# Reading a binding site, one replacement at a time

Let me start with a phenylalanine. It sits on a helix of the target, a large greasy ring out where a partner can reach it, and much of this story happens around it. The target is DNA damage-inducible protein I, from Budviciaceae, a small protein best known for modulating RecA in the bacterial SOS response. The binder is a nanobody, a single antibody domain that makes contact through three loops, CDR1, CDR2 and CDR3.

Target sequence: MRVEITIDKRNQKQLPSDGLAVVENELQERLSKKYPGTGIRVRFSSATSISVTGGSKDQSAAVNKIVEQMFEESEEWMSN

Starting binder sequence: EVQLVESGGGLVQPGGSLRLSCAASDYIDSFLNVGWYRQAPGKGREFVAAILLFGGTKYADSVKGRFTISRDNSKNTVYLQMNSLRAEDTAVYYCAAKLFTPGSEDYWGQGTQVTVSS

Predicted structure:
Amino acid sequence: MRVEITIDKRNQKQLPSDGLAVVENELQERLSKKYPGTGIRVRFSSATSISVTGGSKDQSAAVNKIVEQMFEESEEWMSN
Amino acid sequence: EVQLVESGGGLVQPGGSLRLSCAASDYIDSFLNVGWYRQAPGKGREFVAAILLFGGTKYADSVKGRFTISRDNSKNTVYLQMNSLRAEDTAVYYCAAKLFTPGSEDYWGQGTQVTVSS
Repeated sequence: MRVEITIDKRNQKQLPSDGLAVVENELQERLSKKYPGTGIRVRFSSATSISVTGGSKDQSAAVNKIVEQMFEESEEWMSN
Repeated sequence: EVQLVESGGGLVQPGGSLRLSCAASDYIDSFLNVGWYRQAPGKGREFVAAILLFGGTKYADSVKGRFTISRDNSKNTVYLQMNSLRAEDTAVYYCAAKLFTPGSEDYWGQGTQVTVSS
């Protein structure tokens, strides 16, 4: 299973230094037990999106929920 | 600074429809949650619907099946399609947004009046 997150590059100022790595590390931690070996890529692009490939429909839906929840909890893991 | 401007309110008969718009002065995709809240006279502000950063949606039980929230990133606008309107839906509707950046403040629009009257 592979997960790609794109973040619209206009949001770059709202992220800390190394913000893409911070997002990638947090997602890897949240996926590590249920979905070990999942490839994760986070990059800037012209739009904010999530793409899940190589999993079932149920797995893709679960990962989408994990990612949405992760960002709702940004104060817990994104540096000040 | 972020400014939110609601539009689309008005007077409508029971069973009718309205579409509210919330236009943002800044890039809408930078918001963690964009949502609609409503307040009737003498009552507290209550949650109606929200759209999340990656497109997930949430609805209050009282509006499920009748209201639909959507987003058009090219127009920097969030919509609330309100169908099968009832007198109980009469309220000032507010658009609100929260950025996903830690410590950011919630942003509120001025409100738009929706009146459902027989």

Numbering runs sequentially along each chain as shown, so it won't match the usual antibody schemes.

Our phenylalanine is target Phe71. In the starting design, four binder side chains rest against it: Leu32 from CDR1, Leu53 and Phe54 from CDR2, and Phe100 from CDR3. Phe54 has the richest surroundings, touching target Ile5, Thr48, Ser49, Ile50, Val67 and Glu68 as well. Around this greasy center lies a charged and polar rim. Binder Lys58 forms a salt bridge with target Glu72, binder Tyr27 lies on target Arg10, and the backbones of binder Gly55 and Gly103 hydrogen-bond to target Glu68 and Glu75.

Structures and binding effects alike are computed, with a model judging each interface; nothing here has been measured. In each round, replacements go onto the best design so far, which I'll call the parent.

## Leu53 to Phe

Predicted binding to the target after Leu53 to Phe: improved, tentatively. This design becomes the parent. In CDR2, Leu53 touches target Thr48 and Phe71. Phe53 keeps both and adds Ile7 and Asn11. The likely reason is size: a larger greasy side chain covers more of a largely greasy patch. The gain outweighs the loss of the Lys58 salt bridge with Glu72 in this model.

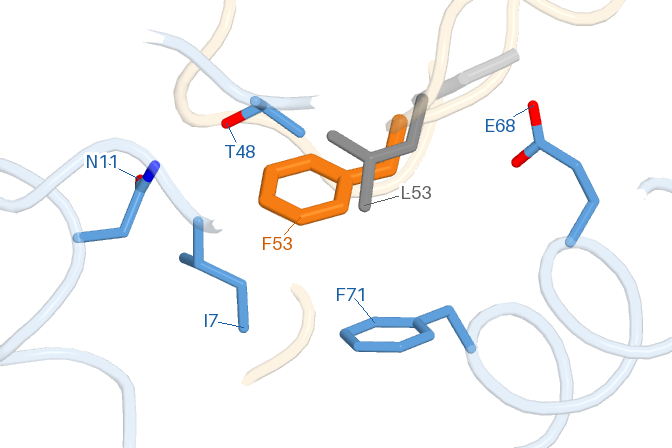
Close-up of Leu53 to Phe, with the old side chain in gray, the new one in orange, and target residues Ile7, Asn11, Thr48, Glu68 and Phe71 in blue. Dashes in these pictures mark polar contacts in a single prediction; only those that persist from model to model count as bonds in the text.

## Gly55 to Tyr

Gly55 to Tyr weakens binding, the model predicts, and the parent stays. Gly55 is next to Phe54 in CDR2, and its backbone hydrogen-bonds to target Glu68. With tyrosine that bond is gone, and the big ring finds little in return, only grazing Thr48 and Glu68. CDR1 also loses Asp29's salt bridge with target Arg10. A bulky side chain probably doesn't fit well here.

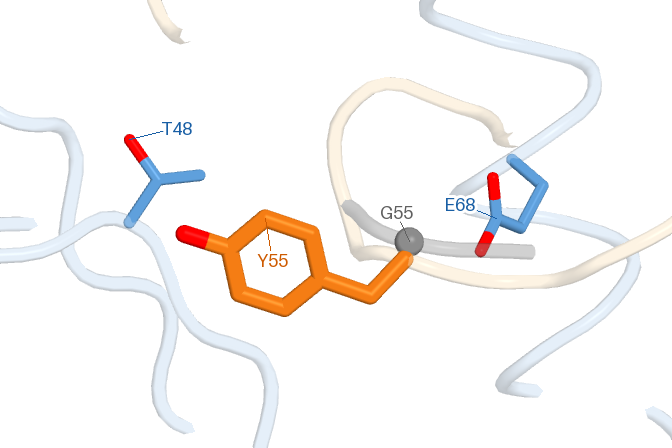
Close-up of Gly55 to Tyr, with target residues Thr48 and Glu68.

## Pro102 to Ile

Put simply, Pro102 to Ile is predicted to make this binder stick to the target less tightly. The parent stays. Pro102, in CDR3, rests on target Glu75 and Met78. Ile102 leaves both and settles on Pro16 and Ser79 instead. Isoleucine is greasy enough, so perhaps what matters is the loss of proline's stiffness, which may let the loop shift.

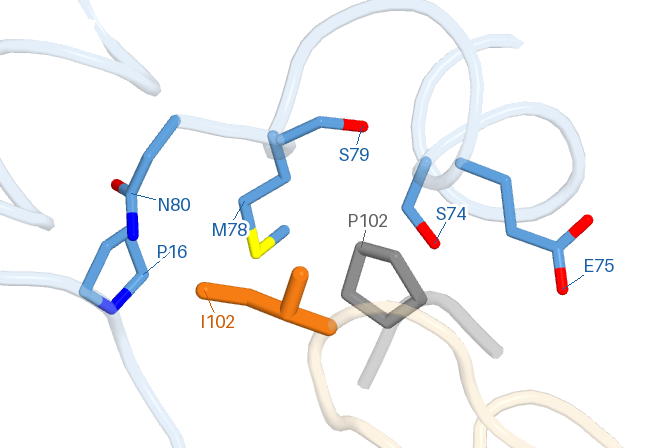
Close-up of Pro102 to Ile, with target residues Pro16, Ser74, Glu75, Met78, Ser79 and Asn80.

## Gly55 to Thr

What Gly55 to Thr does to binding is weaken it, and by a wide margin in the prediction. The parent stays. Back at the CDR2 glycine, threonine is much smaller than tyrosine, yet the backbone bond to target Glu68 disappears again and Thr55 makes no lasting contact of its own. Bulk alone can't be the whole story, since the smaller side chain fares worse. It may be that any side chain here disturbs that bond.

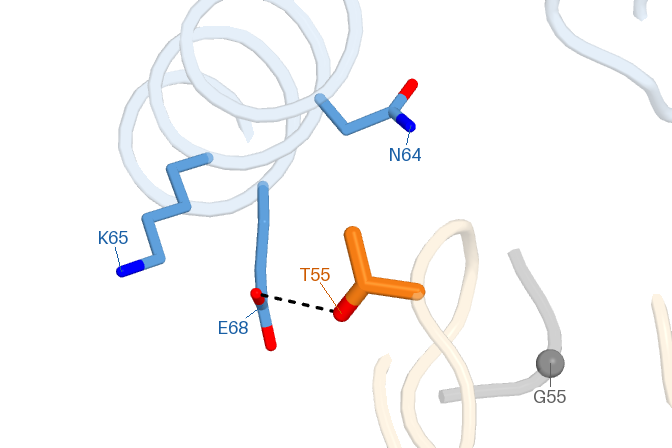
Close-up of Gly55 to Thr, with the old binder laid onto the new pose and target residues Asn64, Lys65 and Glu68.

## Lys58 to Arg, Phe100 to Leu, Gly103 to Ser

Predicted binding to the target after this trio: much reduced, tentatively. The parent stays. Arg58, in CDR2, does form a salt bridge with target Glu72, where Lys58 made only slight contact. In CDR3, Leu100 touches Asn11 and Phe71 but gives up Gln14, Leu15, Met78 and a backbone hydrogen bond to Ser74. Ser103 grazes Glu75, much as the glycine did. With three replacements at once, we can't say which one does the damage.

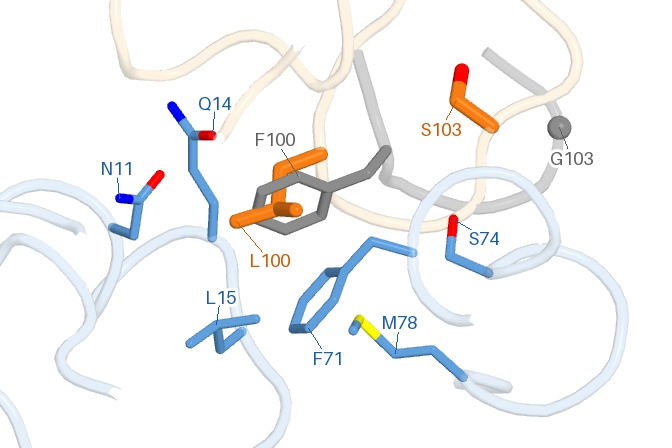
Close-up of Phe100 to Leu and Gly103 to Ser, with target residues Asn11, Gln14, Leu15, Phe71, Ser74 and Met78.

## Leu32 to Ile, Leu52 to Ile, Phe53 to Trp

This set of three weakens binding severely, according to the model, and the parent stays. That's a puzzle, because the direct contacts barely move. Ile32 still rests on target Phe71 and Glu72, Ile52 keeps Glu68 but drops Glu72, and Trp53 loses only Asn11. Elsewhere, binder Asp29 loses its salt bridge with Arg10. The contacts don't really explain so large a drop, and no single replacement can be blamed.

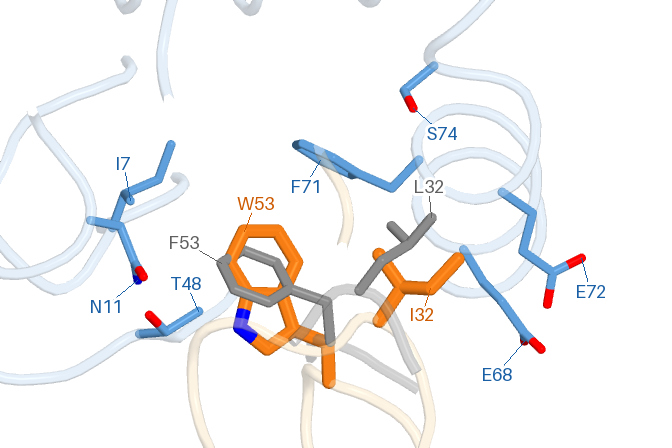
Close-up of Phe53 to Trp and Leu32 to Ile, with target residues Ile7, Asn11, Thr48, Glu68, Phe71, Glu72 and Ser74.

## Phe53 to His

Put simply, Phe53 to His is predicted to make this binder stick to the target far less tightly. The parent stays. The phenylalanine touches target Ile7, Asn11, Thr48 and Phe71; the histidine keeps only Thr48. Histidine still has a ring, but a smaller and more polar one, which probably suits this greasy patch poorly. Lys58 regains its salt bridge with Glu72, and that doesn't rescue the design.

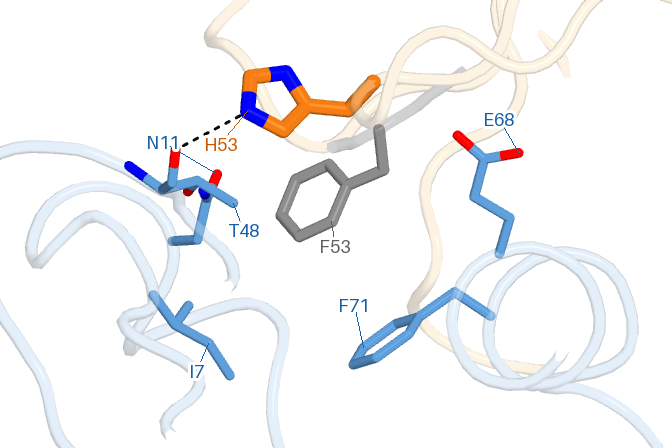
Close-up of Phe53 to His, with target residues Ile7, Asn11, Thr48, Glu68 and Phe71.

## Phe53 to Gln

What Phe53 to Gln does to binding is weaken it, again by a large predicted margin. The parent stays. Gln53 merely brushes target Thr48, and the contacts with Ile7, Asn11 and Phe71 are gone. As with histidine, a polar side chain seems a poor stand-in for a greasy one. The Lys58 salt bridge returns here too, with no visible benefit.

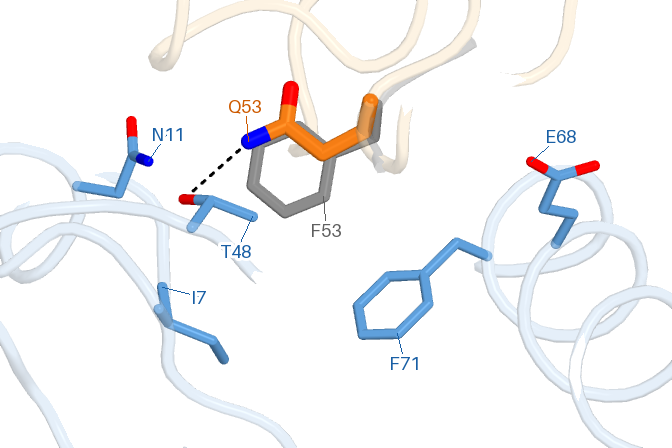
Close-up of Phe53 to Gln, with target residues Ile7, Asn11, Thr48, Glu68 and Phe71.

## Asp29 to Tyr, Phe53 to Trp, Pro102 to Phe

Predicted binding to the target after these three: greatly reduced, tentatively. The parent stays. The model can't settle on how this version docks, so there are no new contacts to read. We do know what was at stake: Asp29's salt bridge with target Arg10, Phe53's greasy contacts, and Pro102's place on Glu75 and Met78. Losing the negative charge beside Arg10 may contribute, but the three changes can't be separated.

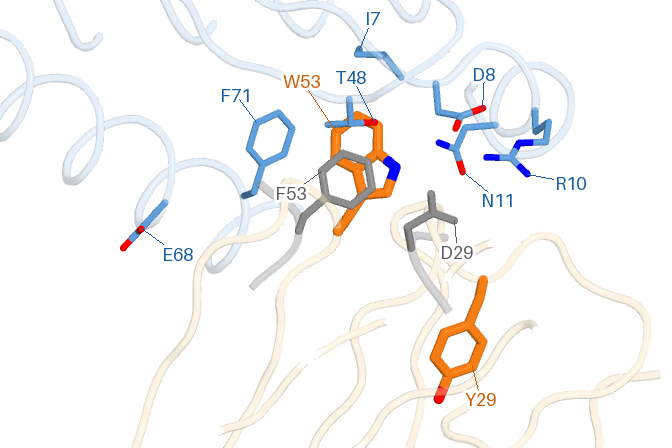
Close-up of Phe53 to Trp and Asp29 to Tyr, with target residues Ile7, Asp8, Arg10, Asn11, Thr48, Glu68 and Phe71.

## Phe100 to Leu

Phe100 to Leu improves binding, the model predicts, and the design becomes the new parent. In CDR3, Phe100 touches target Gln14, Leu15 and Met78, with a backbone hydrogen bond to Ser74. Leu100 gives up Met78 and Ser74, keeps Gln14 and Leu15, and adds Asn11 and Phe71, plus a backbone bond to Gln14. Leucine stays greasy but is smaller, so it may simply fit better. It also tells us that this replacement, on its own, isn't what sank the earlier trio.

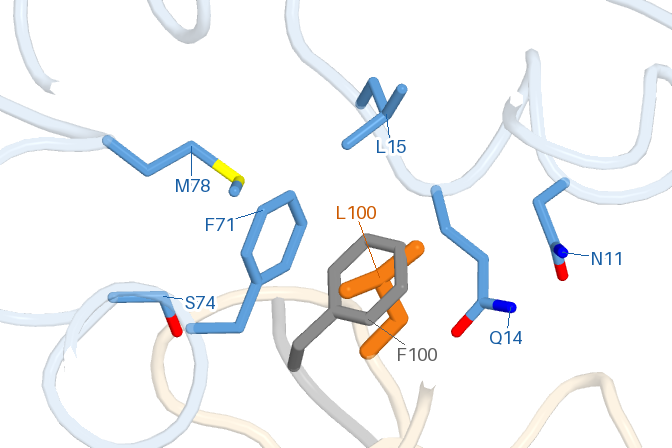
Close-up of Phe100 to Leu, with target residues Asn11, Gln14, Leu15, Phe71, Ser74 and Met78.

## Gly103 to Ser

Put simply, Gly103 to Ser is predicted to make this binder stick to the target much less tightly. The parent stays. Gly103's backbone hydrogen-bonds to target Glu75 near the end of CDR3. Ser103 loses that bond and finds nothing steady to replace it, which is the likeliest reason for the fall. Leu100's backbone bond to Gln14 goes as well.

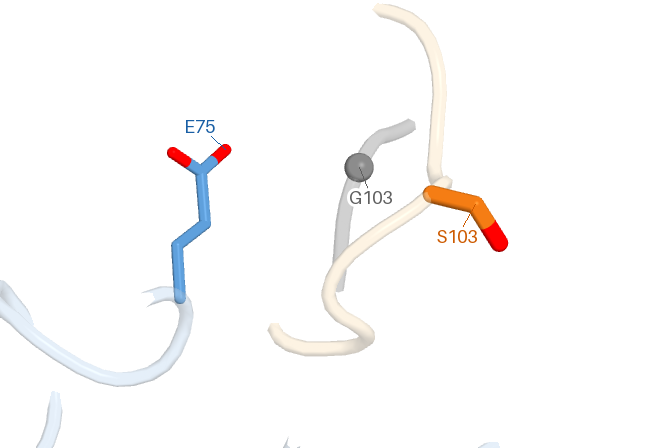
Close-up of Gly103 to Ser, with target residue Glu75.

## Leu32 to Gly, Phe54 to Trp, Gly55 to Tyr

What this combination does to binding is weaken it, heavily, in the model's estimate. The parent stays. No dependable docked arrangement emerges. The changes remove Leu32's greasy side chain from target Phe71, put a larger ring in Phe54's crowded site, and place tyrosine at 55, which already did poorly alone. Crowding is a fair guess, but the blame can't be divided.

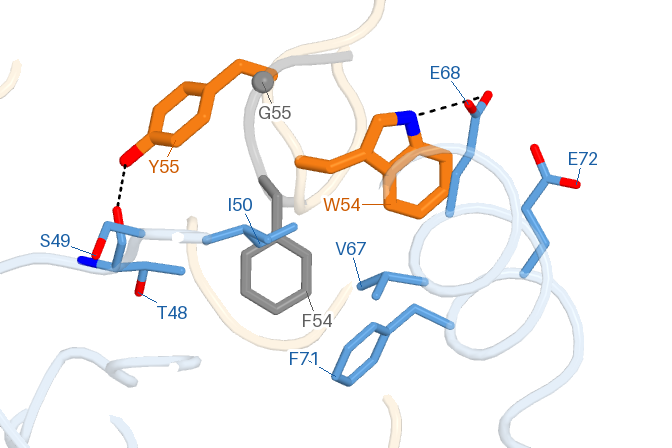
Close-up of Phe54 to Trp and Gly55 to Tyr, with target residues Thr48, Ser49, Ile50, Val67, Glu68, Phe71 and Glu72.

## Leu32 to Ala

Predicted binding to the target after Leu32 to Ala: strongly reduced, tentatively. The parent stays. Leu32, in CDR1, rests on target Phe71. Ala32 has no steady contact at all, probably because its side chain is too short. Neighboring binder Phe31 picks up contacts with Gln14 and Leu15, but they don't make up the difference.

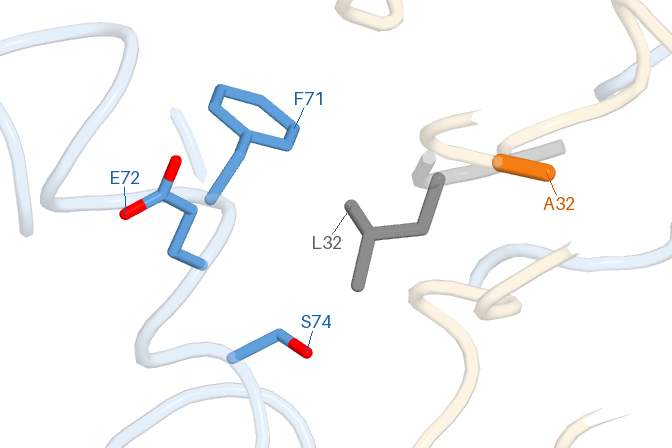
Close-up of Leu32 to Ala, with target residues Phe71, Glu72 and Ser74.

## Phe54 to Asn

Phe54 to Asn weakens binding drastically, by the model's prediction, and the parent stays. Phe54 is the CDR2 side chain surrounded by target Ile5, Thr48, Ser49, Ile50, Val67, Glu68 and Phe71. With asparagine there, the model no longer finds a reliable pose. A small polar side chain is presumably a poor match for so greasy a setting.

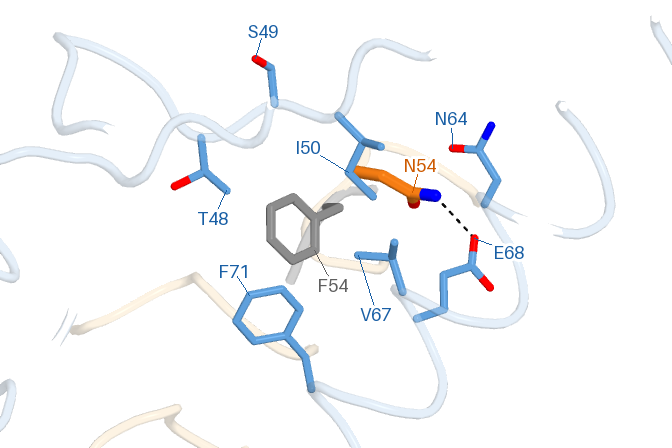
Close-up of Phe54 to Asn, with target residues Thr48, Ser49, Ile50, Asn64, Val67, Glu68 and Phe71.

## Leu100 to Ser

Put simply, Leu100 to Ser is predicted to make this binder stick to the target far less tightly. The parent stays. Leu100 touches target Asn11, Gln14, Leu15 and Phe71. Serine is smaller and polar, so it likely can't supply the same greasy contact, and the docked position becomes uncertain.

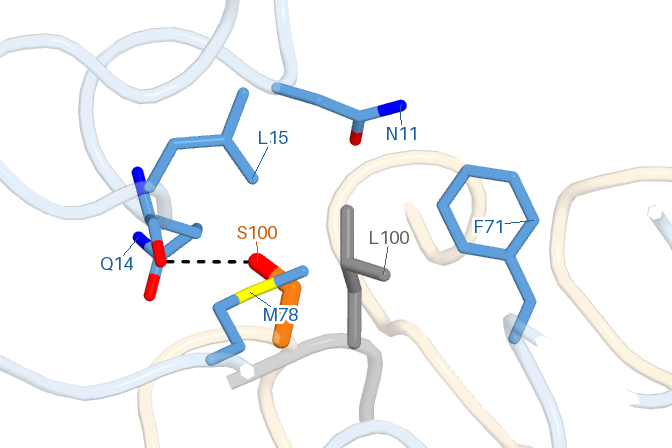
Close-up of Leu100 to Ser, with target residues Asn11, Gln14, Leu15, Phe71 and Met78.

## Tyr27 to Arg, Asp29 to Arg, Leu32 to Pro

What these three CDR1 replacements do to binding is weaken it, by a large predicted margin. The parent stays. Again the pose is unreliable. In the parent, Tyr27 lies on target Arg10 and Asp29 pairs with it, though Asp29 also sits uneasily near target Asp8. Two new arginines beside Arg10 probably repel it, but Leu32 changes too, so the cause stays open.

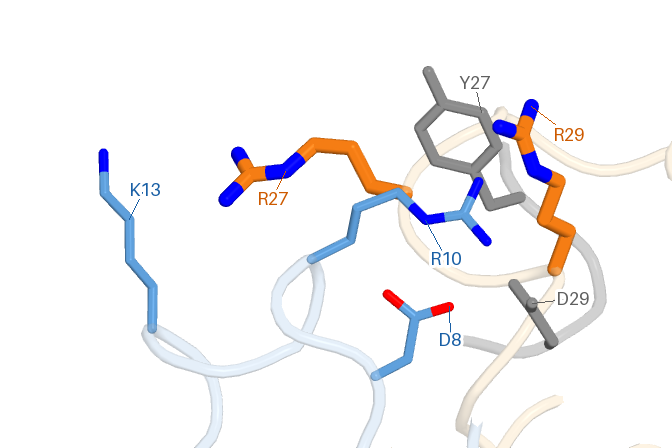
Close-up of Asp29 to Arg and Tyr27 to Arg, with target residues Asp8, Arg10 and Lys13.

## Phe54 to Met

Predicted binding to the target after Phe54 to Met: sharply reduced, tentatively. The parent stays. Here's a subtle one. Met54 is greasy, keeps the backbone bond to target Glu68, and loses only Ile5 from Phe54's neighbors. The contacts hardly account for such a drop. Perhaps the flat aromatic ring itself matters.

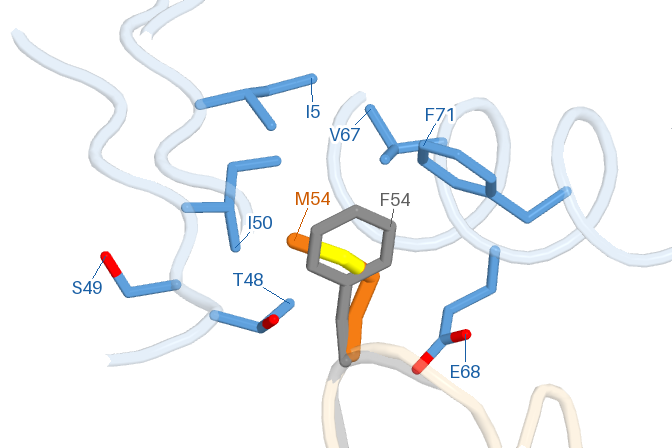
Close-up of Phe54 to Met, with target residues Ile5, Thr48, Ser49, Ile50, Val67, Glu68 and Phe71.

## Ser30 to Thr, Leu99 to Arg, Thr101 to Arg

Together, these three improve binding, the model predicts, and the design becomes the parent. In CDR1, Thr30 now lies against target Arg10, with a backbone bond to Asn11 in place of Ser30's bonds to Asn11 and Gln14. In CDR3, Arg99 rests on Gln14, which Leu99 hardly met. Arg101 also lies on Gln14 and keeps the backbone bond there. Long polar side chains probably suit this polar edge, but the credit is shared.

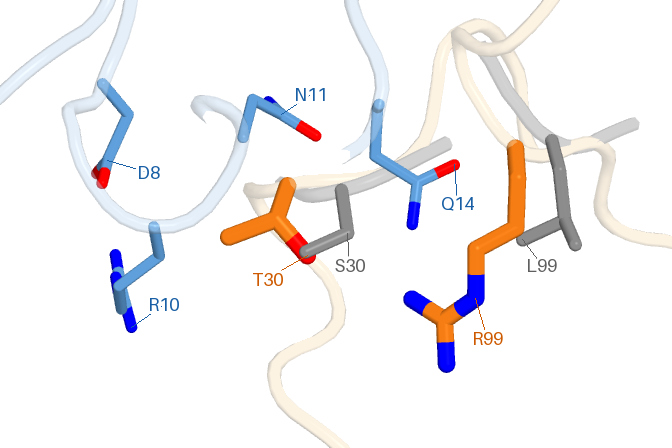
Close-up of Ser30 to Thr and Leu99 to Arg, with target residues Asp8, Arg10, Asn11 and Gln14.

## Gly103 to Tyr

Put simply, Gly103 to Tyr is predicted to make this binder stick to the target just as before, so the parent stays. Tyr103 keeps the backbone bond to target Glu75, lies against that residue, and adds a side-chain hydrogen bond to its backbone. The new contacts bring no predicted gain. Keeping the original bond may be why tyrosine is tolerated where serine wasn't.

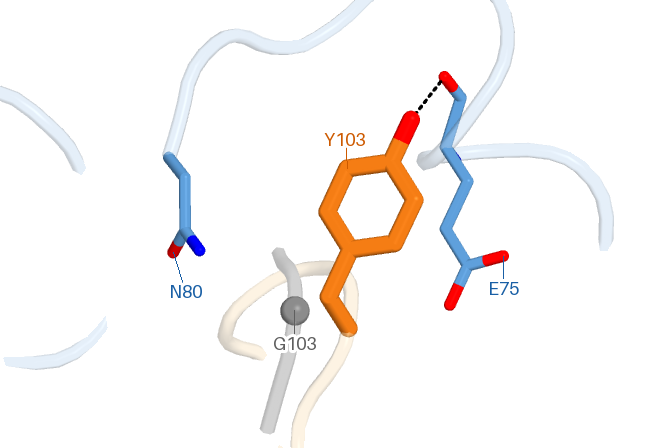
Close-up of Gly103 to Tyr, with target residues Glu75 and Asn80.

## Where the parent ends up

The best design carries five replacements: Ser30 to Thr, Leu53 to Phe, Leu99 to Arg, Phe100 to Leu and Thr101 to Arg. Its predicted binding is far better than the starting design's, and the model is confident of the interface.

Best binder sequence: EVQLVESGGGLVQPGGSLRLSCAASDYIDTFLNVGWYRQAPGKGREFVAAILFFGGTKYADSVKGRFTISRDNSKNTVYLQMNSLRAEDTAVYYCAAKRLRPGSEDYWGQGTQVTVSS

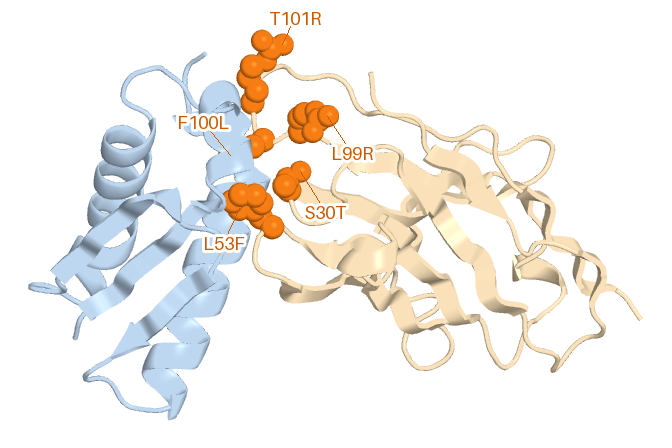
The whole complex, target in pale blue and binder in pale orange, with the side chains that differ from the start shown as orange spheres.

## What this target wants from a binder

The predictions favor a greasy core around target Phe71. Position 54 wants phenylalanine: asparagine and even methionine fall far behind. Position 53 also prefers phenylalanine, ahead of leucine and well ahead of histidine or glutamine. Tryptophan appeared at both positions only in failed combinations, so it remains unsettled. Position 100 favors leucine over phenylalanine, and serine does badly. Position 32 needs more than alanine's reach, and leucine is the safe choice.

Around that core, the backbone matters. Keep glycine at 55, where both side chains tried alone cost the bond to Glu68. At 103, glycine and tyrosine keep the bond to Glu75 and do equally well, while serine loses it. Proline at 102 is preferred to isoleucine.

On the polar rim, threonine at 30 with arginines at 99 and 101 is favored as a set; their separate worth is unknown. Asp29 beside Arg10 looks sensible, but it was never tested alone. As for Lys58, its salt bridge with Glu72 appears in several poor designs, so it's no sign of success by itself.

Above all, the predictions advise against polar side chains at 53, 54 and 100, and against trusting a contact tally alone: methionine at 54 kept nearly every contact and still fell far behind.